Engineer: The surface this nanobody covers is a patch of strands and adjoining loops on a bacterial methionine--tRNA ligase.

The target is: MNVEFEDLQKLEIRAGTIVLCENVKDSDKLLRLKVDFGGGETRTVFTGMAKWYKPKDLEGMQTIFLINIKPRKMMGEESRGMILAFDTPNDGKPVFLIPKDNAENGWRLI

The starting binder is: QVQLQESGGGLVQAGGSLRLSCAASGSDLSKYVITWYRQAPGKQREWVATMGPNGRTNYASSVEGRFTLSRDNAKNTVYLQMNSLKPEDTAVYYCNLYDRDGEYWGQGTQVTVSS

This is the structural model for those sequences.
């Protein structure tokens, strides 16, 4: 099924750096991220990556996030974005994307 | 609790160099993501560079190739070496880390680059 260019433009996908990653108490699935999009203000983003990744695997990584997804309440705290990664066959380890060349936190994916 | 202190700022001519330090007490810096930000008068604070606990570094495109992060674990200090300074680098520079209980900032150190 084809989409219009306007459909892509509805998504606000931006570069962000993970400045804190931690396991979530009482969850074996969730990681809590604090993500900087350029100004030192962070967003809390939860991701179900704990099966495959430890906090130190993600801390300091610059990657891409969908930031205009509808917020969800997770473990009593609001999740305000979604980390993006390649899905892999057979429920395998997701693979993150990093910029090939230097990017600014907050730059938008086109 | 963690306390961060920046030092090494000052006045320098364009093309010159400075080395900023972010020294910590109350916690081991090597376990955190350490970030440098800067803020010029009347402008929003902007990201400069980040060092992860595994040593991975990322730099803003405006400073890449000119600024270098390093860490001395024995001194519990992160350094920002700033070379080929430009008037546009004039700002107060802050180091920062986050932990489970909150965010921690130093007081800032002024860098002024004269043309």
């Amino acid at each position: 099924m084809n989409v219009e260019f306007e459909d892509l433009q509805k998504l606000e996908i931006r570069a962000g750096t993970i400045v804190l990653c931690e396991n979530v108490k009482d969850s074996d699935k969730l990681l809590r991220l604090k993500v900087d999009f350029g100004g030192g203000e962070t967003r809390t983003v939860f991701t179900g990556m704990a099966k495959w990744y430890k906090p130190k695997d993600l801390e300091g990584m610059q990657t891409i996030f969908l930031i205009n997804i509808k917020p969800r309440k997770m473990m009593g705290e609001e999740s305000r974005g979604m980390i993006l990664a390649f899905d892999t066959p057979n429920d395998g380890k997701p693979v993150f994307l990093i910029p090939k060349d230097n990017a600014e936190n907050g730059w938008r994916l086109i | 609790q963690v306390q961060l202190q920046e030092s090494g700022g000052g006045l320098v001519q364009a093309g010159g160099s400075l080395r900023l330090s972010c020294a910590a007490s109350g916690s081991d810096l090597s376990k955190y993501v350490i970030t440098w930000y800067r803020q010029a008068p009347g402008k929003q604070r902007e990201w400069v560079a980040t060092m992860g606990p595994n040593g991975r570094t990322n730099y803003a495109s405006s400073v890449e190739g000119r600024f270098t992060l390093s860490r001395d674990n024995a001194k519990n200090t992160v350094y920002l070496q700033m070379n080929s300074l430009k008037p546009e680098d004039t700002a107060v520079y802050y180091c920062n880390l986050y932990d489970r209980d909150g965010e921690y900032w130093g007081q800032g150190t002024q860098v002024t680059v004269s043309s």

Analyst: Numbering runs sequentially along each chain, with no antibody scheme. Every structure and outcome here is computed, and none is measured in a lab.

Engineer: In CDR1, binder K31 only brushes target E59. What's the binding outcome of K31M?

Analyst: A predicted reduction. Methionine just grazes target K56 and E59. Losing a positive charge near that glutamate may matter, but such light contacts explain little. The starting design remains the template, the best so far.

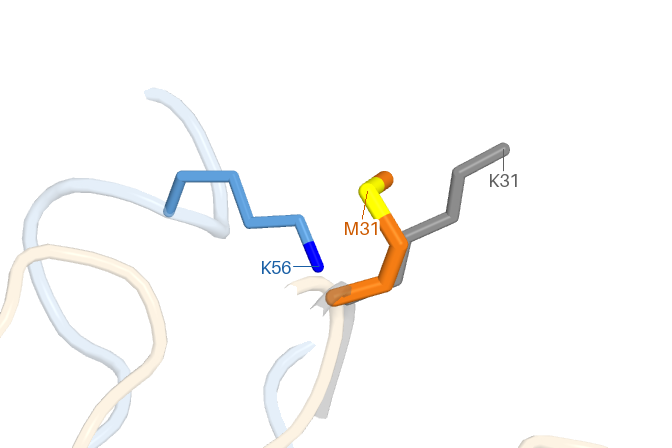
K31M near target K56, with the old side chain gray, the new one orange and target residues blue. Here and below, any dashes link polar atoms that lie close in one sampled model; the discussion ignores those that don't recur across predictions.

Engineer: Binder R56 rests on target M61, and binder R100 forms a salt bridge with target E22. Can I order R56Y with R100E without worrying about losing binding?

Analyst: No, predicted binding drops. The tyrosine lies against target G60 and M61, but the salt bridge goes, as does a backbone hydrogen bond from binder S62 to target E104. Placing an acid beside E22 is a plausible cause, though the two changes aren't separated.

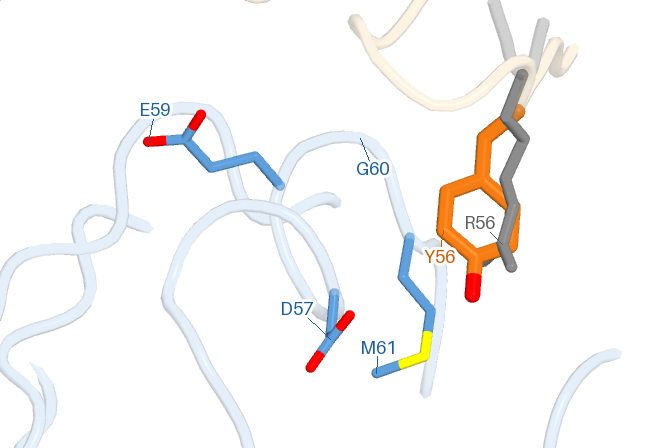
R56Y with target D57, E59, G60 and M61.

Engineer: Binder Y59, in CDR2, skims target N102 and A103. Does Y59E push affinity up or down?

Analyst: Up, in the prediction, so this becomes the template. The new residue's backbone hydrogen-bonds to target N102. Binder S61 gives up one hydrogen bond to target E104 but settles against A103, E104 and W107. Removing the ring may let this stretch sit closer.

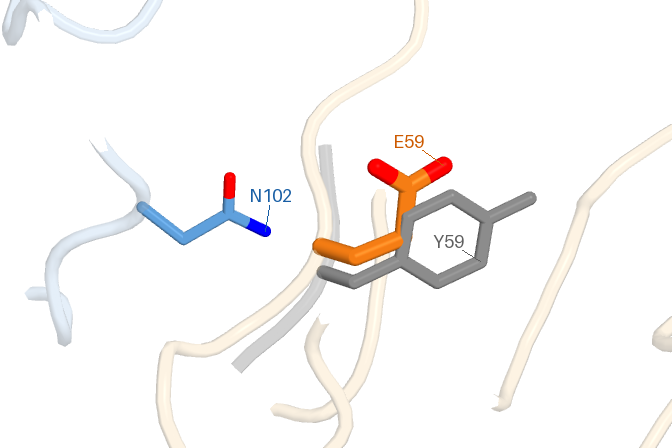
Y59E with target N102.

Engineer: Binder G52, also in CDR2, lightly touches target E59 and G60. What does G52A do to binding?

Analyst: It strengthens predicted binding and is carried forward. The contacts stay just as light, so they don't explain the gain. Alanine may steady the loop by restricting its backbone.

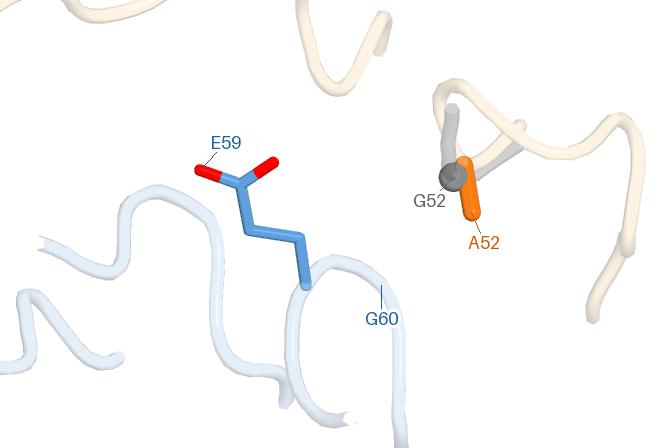
G52A with target E59 and G60.

Engineer: Binder V33 sits against target V19, E59 and G60. Binder Y98 covers target V19 and T42 and hydrogen-bonds to the G40 backbone. What's the outcome of V33N with Y98N?

Analyst: A large predicted reduction, with no reliable placement of the binder. Two polar amides probably cover hydrophobic V19 poorly, but neither change can be blamed alone.

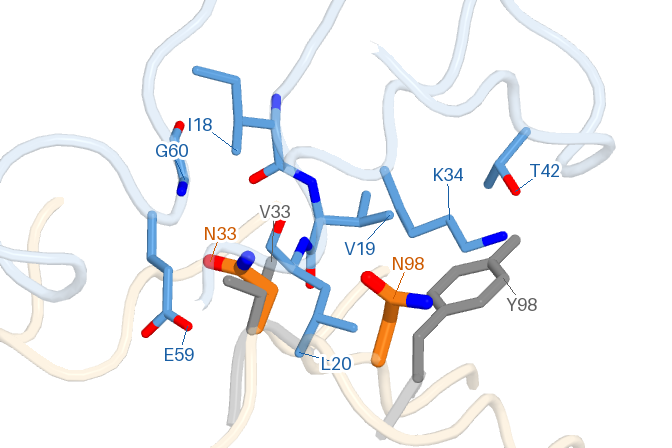
V33N and Y98N laid onto the template's pose, with target V19, T42, E59, G60 and their neighbors.

Engineer: Binder T50 leans on target T17, and binder E103 grazes target G40. Can I safely order T50V with E103T?

Analyst: Yes, binding is expected to improve, and both join the template. Valine keeps the T17 contact, while the new threonine has no lasting partner. Binder R100 gains packing on target E22, and binder N58 loses its hydrogen bond to the target G60 backbone. A more hydrophobic contact or one less acid near an acidic surface could each help.

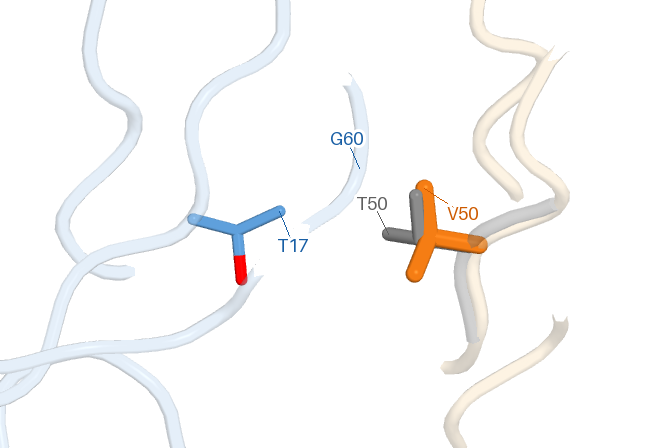
T50V with target T17 and G60.

Engineer: Binder R100, in CDR3, both lies against target E22 and pairs with its charge. Does R100G move affinity up or down?

Analyst: Sharply down, as modelled, and the binder has no dependable pose. Glycine offers E22 no side chain and may also loosen the loop.

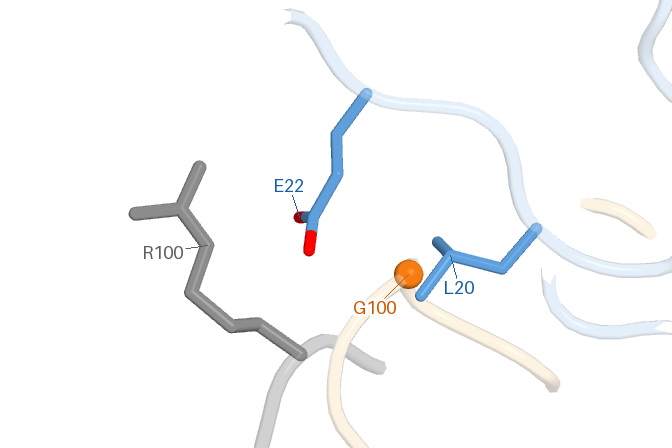
R100G laid onto the template's pose, with target L20 and E22.

Engineer: Binder T35 brushes target V19, and binder D99 brushes target L20. What does T35I with D99Y do?

Analyst: It greatly weakens predicted binding. The binder adopts a different pose, with isoleucine against target T42 and tyrosine finding no steady partner. The added bulk may not fit the original arrangement.

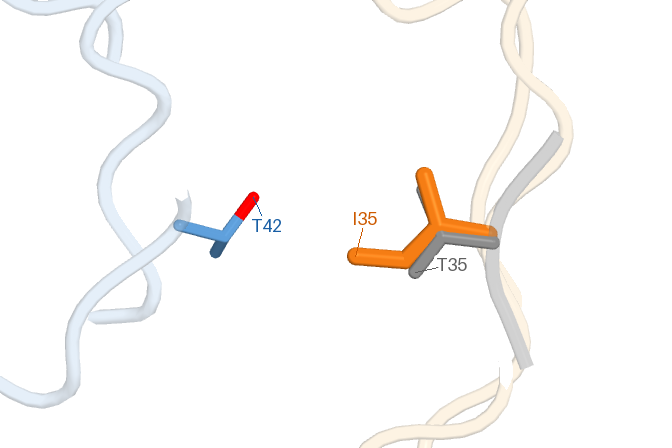
T35I with target T42, the old binder laid onto the new pose.

Engineer: Binder R100 has its salt bridge to target E22, while binder G102 has no regular contact. What's the outcome of R100Q with G102D?

Analyst: A large computed reduction. The pose shifts, and neither new residue keeps hold of the target. Losing the E22 contact may be responsible, but so may replacing a flexible loop glycine with an acid.

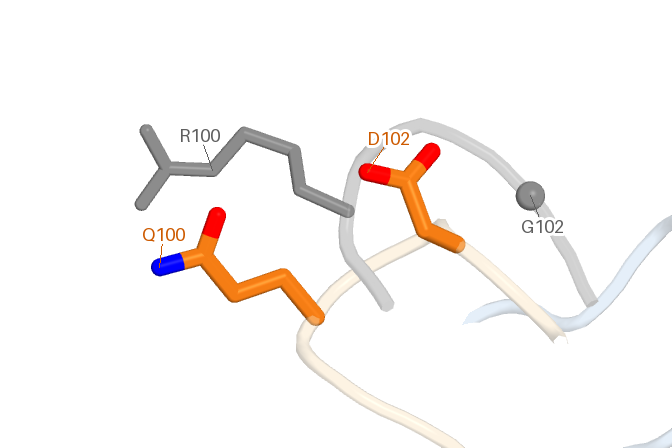
R100Q and G102D, with the old binder laid onto the new pose and no target residue near enough to draw.

Engineer: Can I order R100H, at that same partner of target E22, without losing binding?

Analyst: Yes, predicted binding holds steady, though the template keeps arginine. Histidine lies against E22 and hydrogen-bonds to it. That suggests a well-seated hydrogen bond can stand in for the salt bridge.

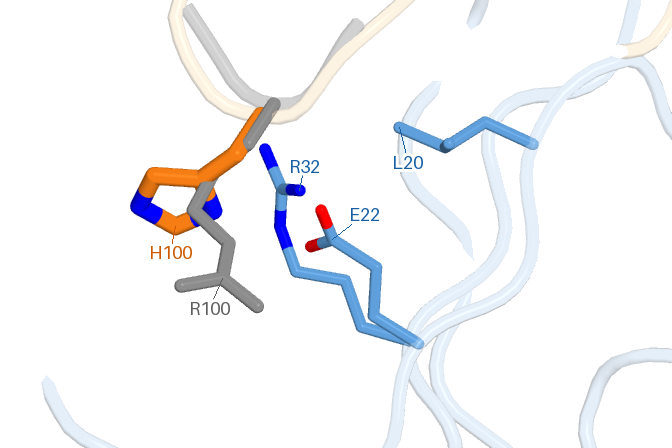
R100H with target L20, E22 and R32.

Engineer: Binder N58 skims target Q62 and N102, and the backbone of binder E59 bonds to N102. Does N58F with E59F push affinity up or down?

Analyst: Far down, in the prediction, with no convincing pose. Two aromatic rings may crowd this polar edge.

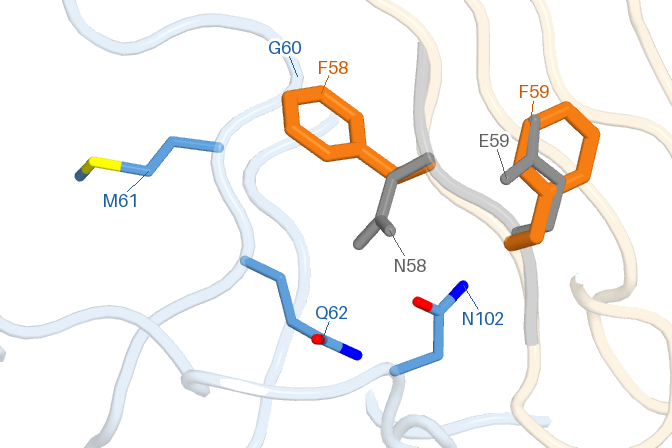
N58F and E59F laid onto the template's pose, with target G60, M61, Q62 and N102.

Engineer: What does E59Q alone do, given that binder residue's backbone bond to target N102?

Analyst: Nothing notable; predicted binding holds steady and the template stays. The bond survives, and binder R56 adds one to the backbone of target E59. The negative charge seems dispensable, which fits a contact made through the backbone.

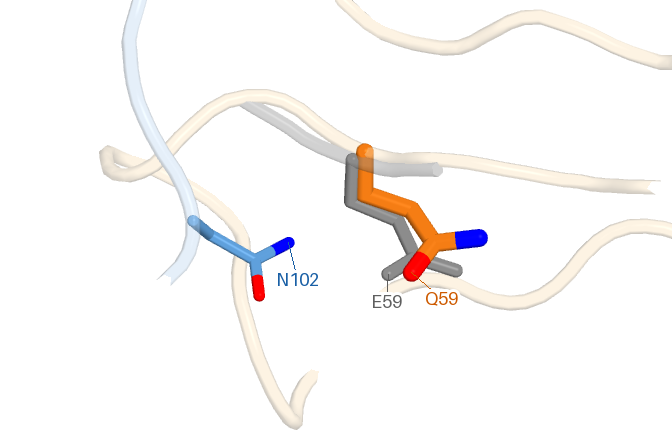
E59Q with target N102.

Engineer: Binder Y98, in CDR3, lies over target V19 and T42 and bonds to the G40 backbone. What's the outcome of Y98M?

Analyst: A large predicted reduction. Methionine meets target K34 and T42, but the V19 contact and the hydrogen bond vanish, and binder R100 stops packing on target E22. A flexible, nonpolar chain apparently can't replace tyrosine here.

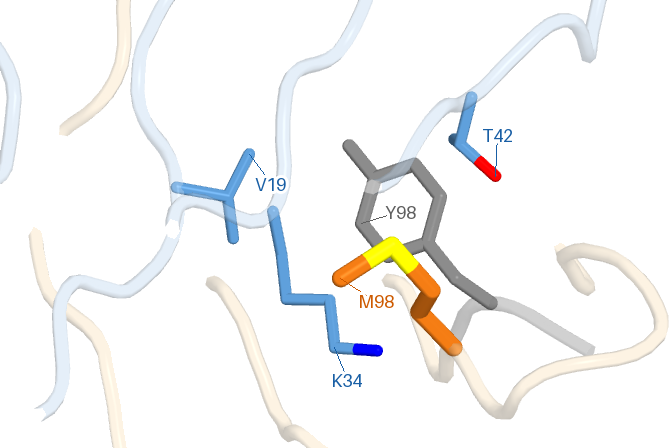
Y98M with target V19, K34 and T42, the old binder laid onto the new pose.

Engineer: Can I safely order Y98F, at that same contact with target V19, T42 and G40?

Analyst: No, predicted binding falls steeply, and no trustworthy pose emerges. Only the hydroxyl is removed, so its hydrogen bond, presumably the one to the G40 backbone, appears central to holding the binder in place.

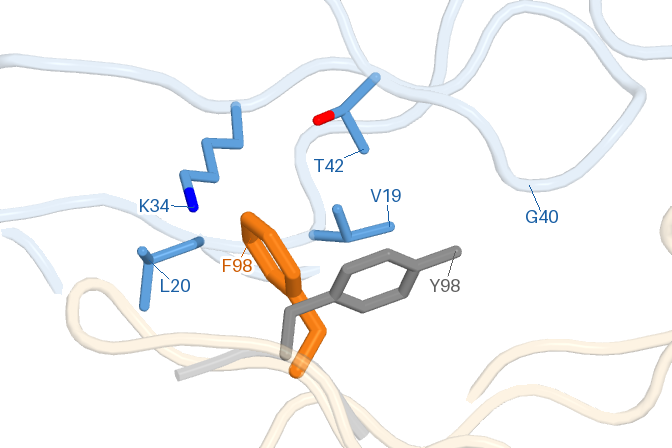
Y98F laid onto the template's pose, with target V19, L20, K34, G40 and T42.

Engineer: Binder N58 still grazes target Q62 and N102, and binder E59 bonds to N102. Does N58R with E59S send affinity up or down?

Analyst: Well down, as computed, with the pose uncertain. Both variants that enlarge N58 fare badly, hinting at limited room, but both also alter binder E59.

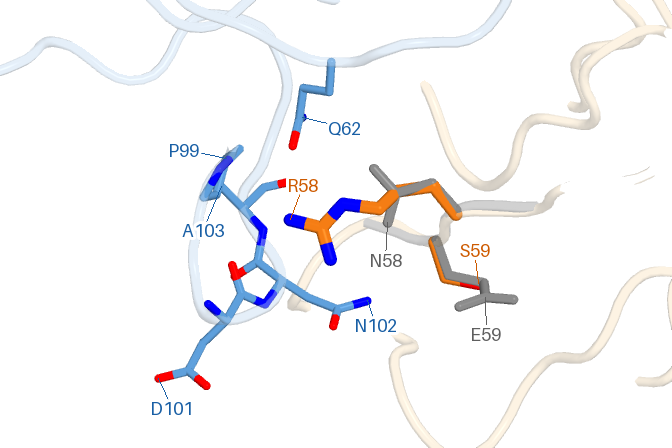
N58R and E59S laid onto the template's pose, with target Q62, P99, D101, N102 and A103.

Engineer: Binder A52 lightly touches target E59 and G60. What does A52L do?

Analyst: It greatly weakens predicted binding and leaves no reliable pose. Since alanine improves on glycine, the space probably fits a methyl group but not leucine's branched chain.

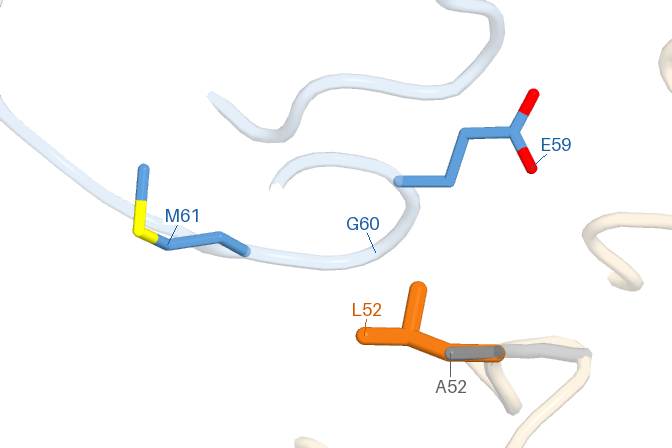
A52L laid onto the template's pose, with target E59, G60 and M61.

Engineer: Binder K31 has no steady target contact in this template. What's the outcome of K31E?

Analyst: No meaningful predicted shift, so lysine stays. Glutamate merely brushes target K56. Tolerating a reversed charge argues against a simple charge explanation for the methionine result on the starting design.

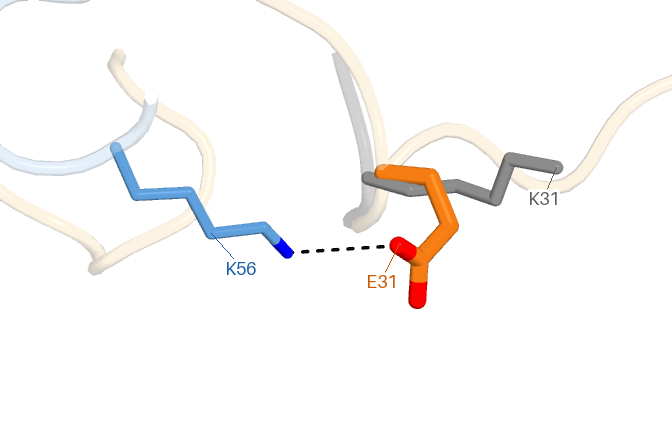
K31E with target K56.

Engineer: Which design comes out best overall?

Analyst: The one carrying T50V, G52A, Y59E and E103T. It is predicted to bind far better than the start, with a confidently modelled interface.

Its sequence is: QVQLQESGGGLVQAGGSLRLSCAASGSDLSKYVITWYRQAPGKQREWVAVMAPNGRTNEASSVEGRFTLSRDNAKNTVYLQMNSLKPEDTAVYYCNLYDRDGTYWGQGTQVTVSS

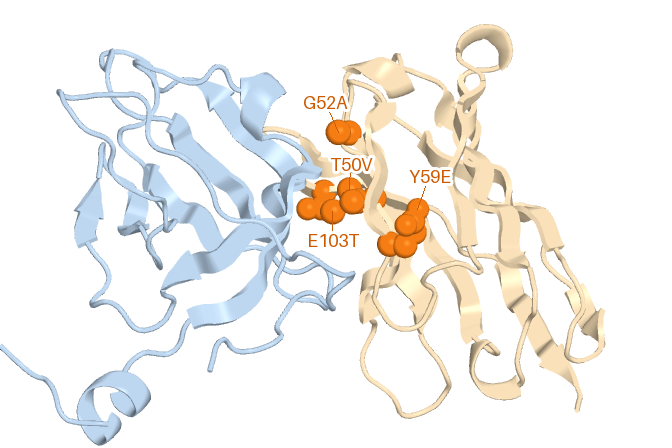
The final complex, with the target pale blue, the binder pale orange and side chains that differ from the start as orange spheres.

Engineer: What does this target want from a binder?

Analyst: The predictions favor tyrosine at binder position 98, covering target V19 and T42 and bonding to the G40 backbone, and arginine or histidine at 100 to engage target E22. In CDR2 they favor alanine at 52 and glutamate or glutamine at 59, beside target N102. Binder V33 and V50 supply compact hydrophobic contacts with target V19 and T17, though neither is changed alone.

The framework also carries much of the modelled interface, untested by these changes. Binder Y37, R45, W47 and W105 meet the target's D36 to G40 stretch, while binder S61 and S62 bond to target E104.

The predictions argue against removing the hydroxyl at binder position 98, abandoning the contact with target E22, or adding bulk at binder position 52. Less certainly, since the evidence comes from paired changes, they also disfavor larger side chains at binder positions 35, 58 and 99.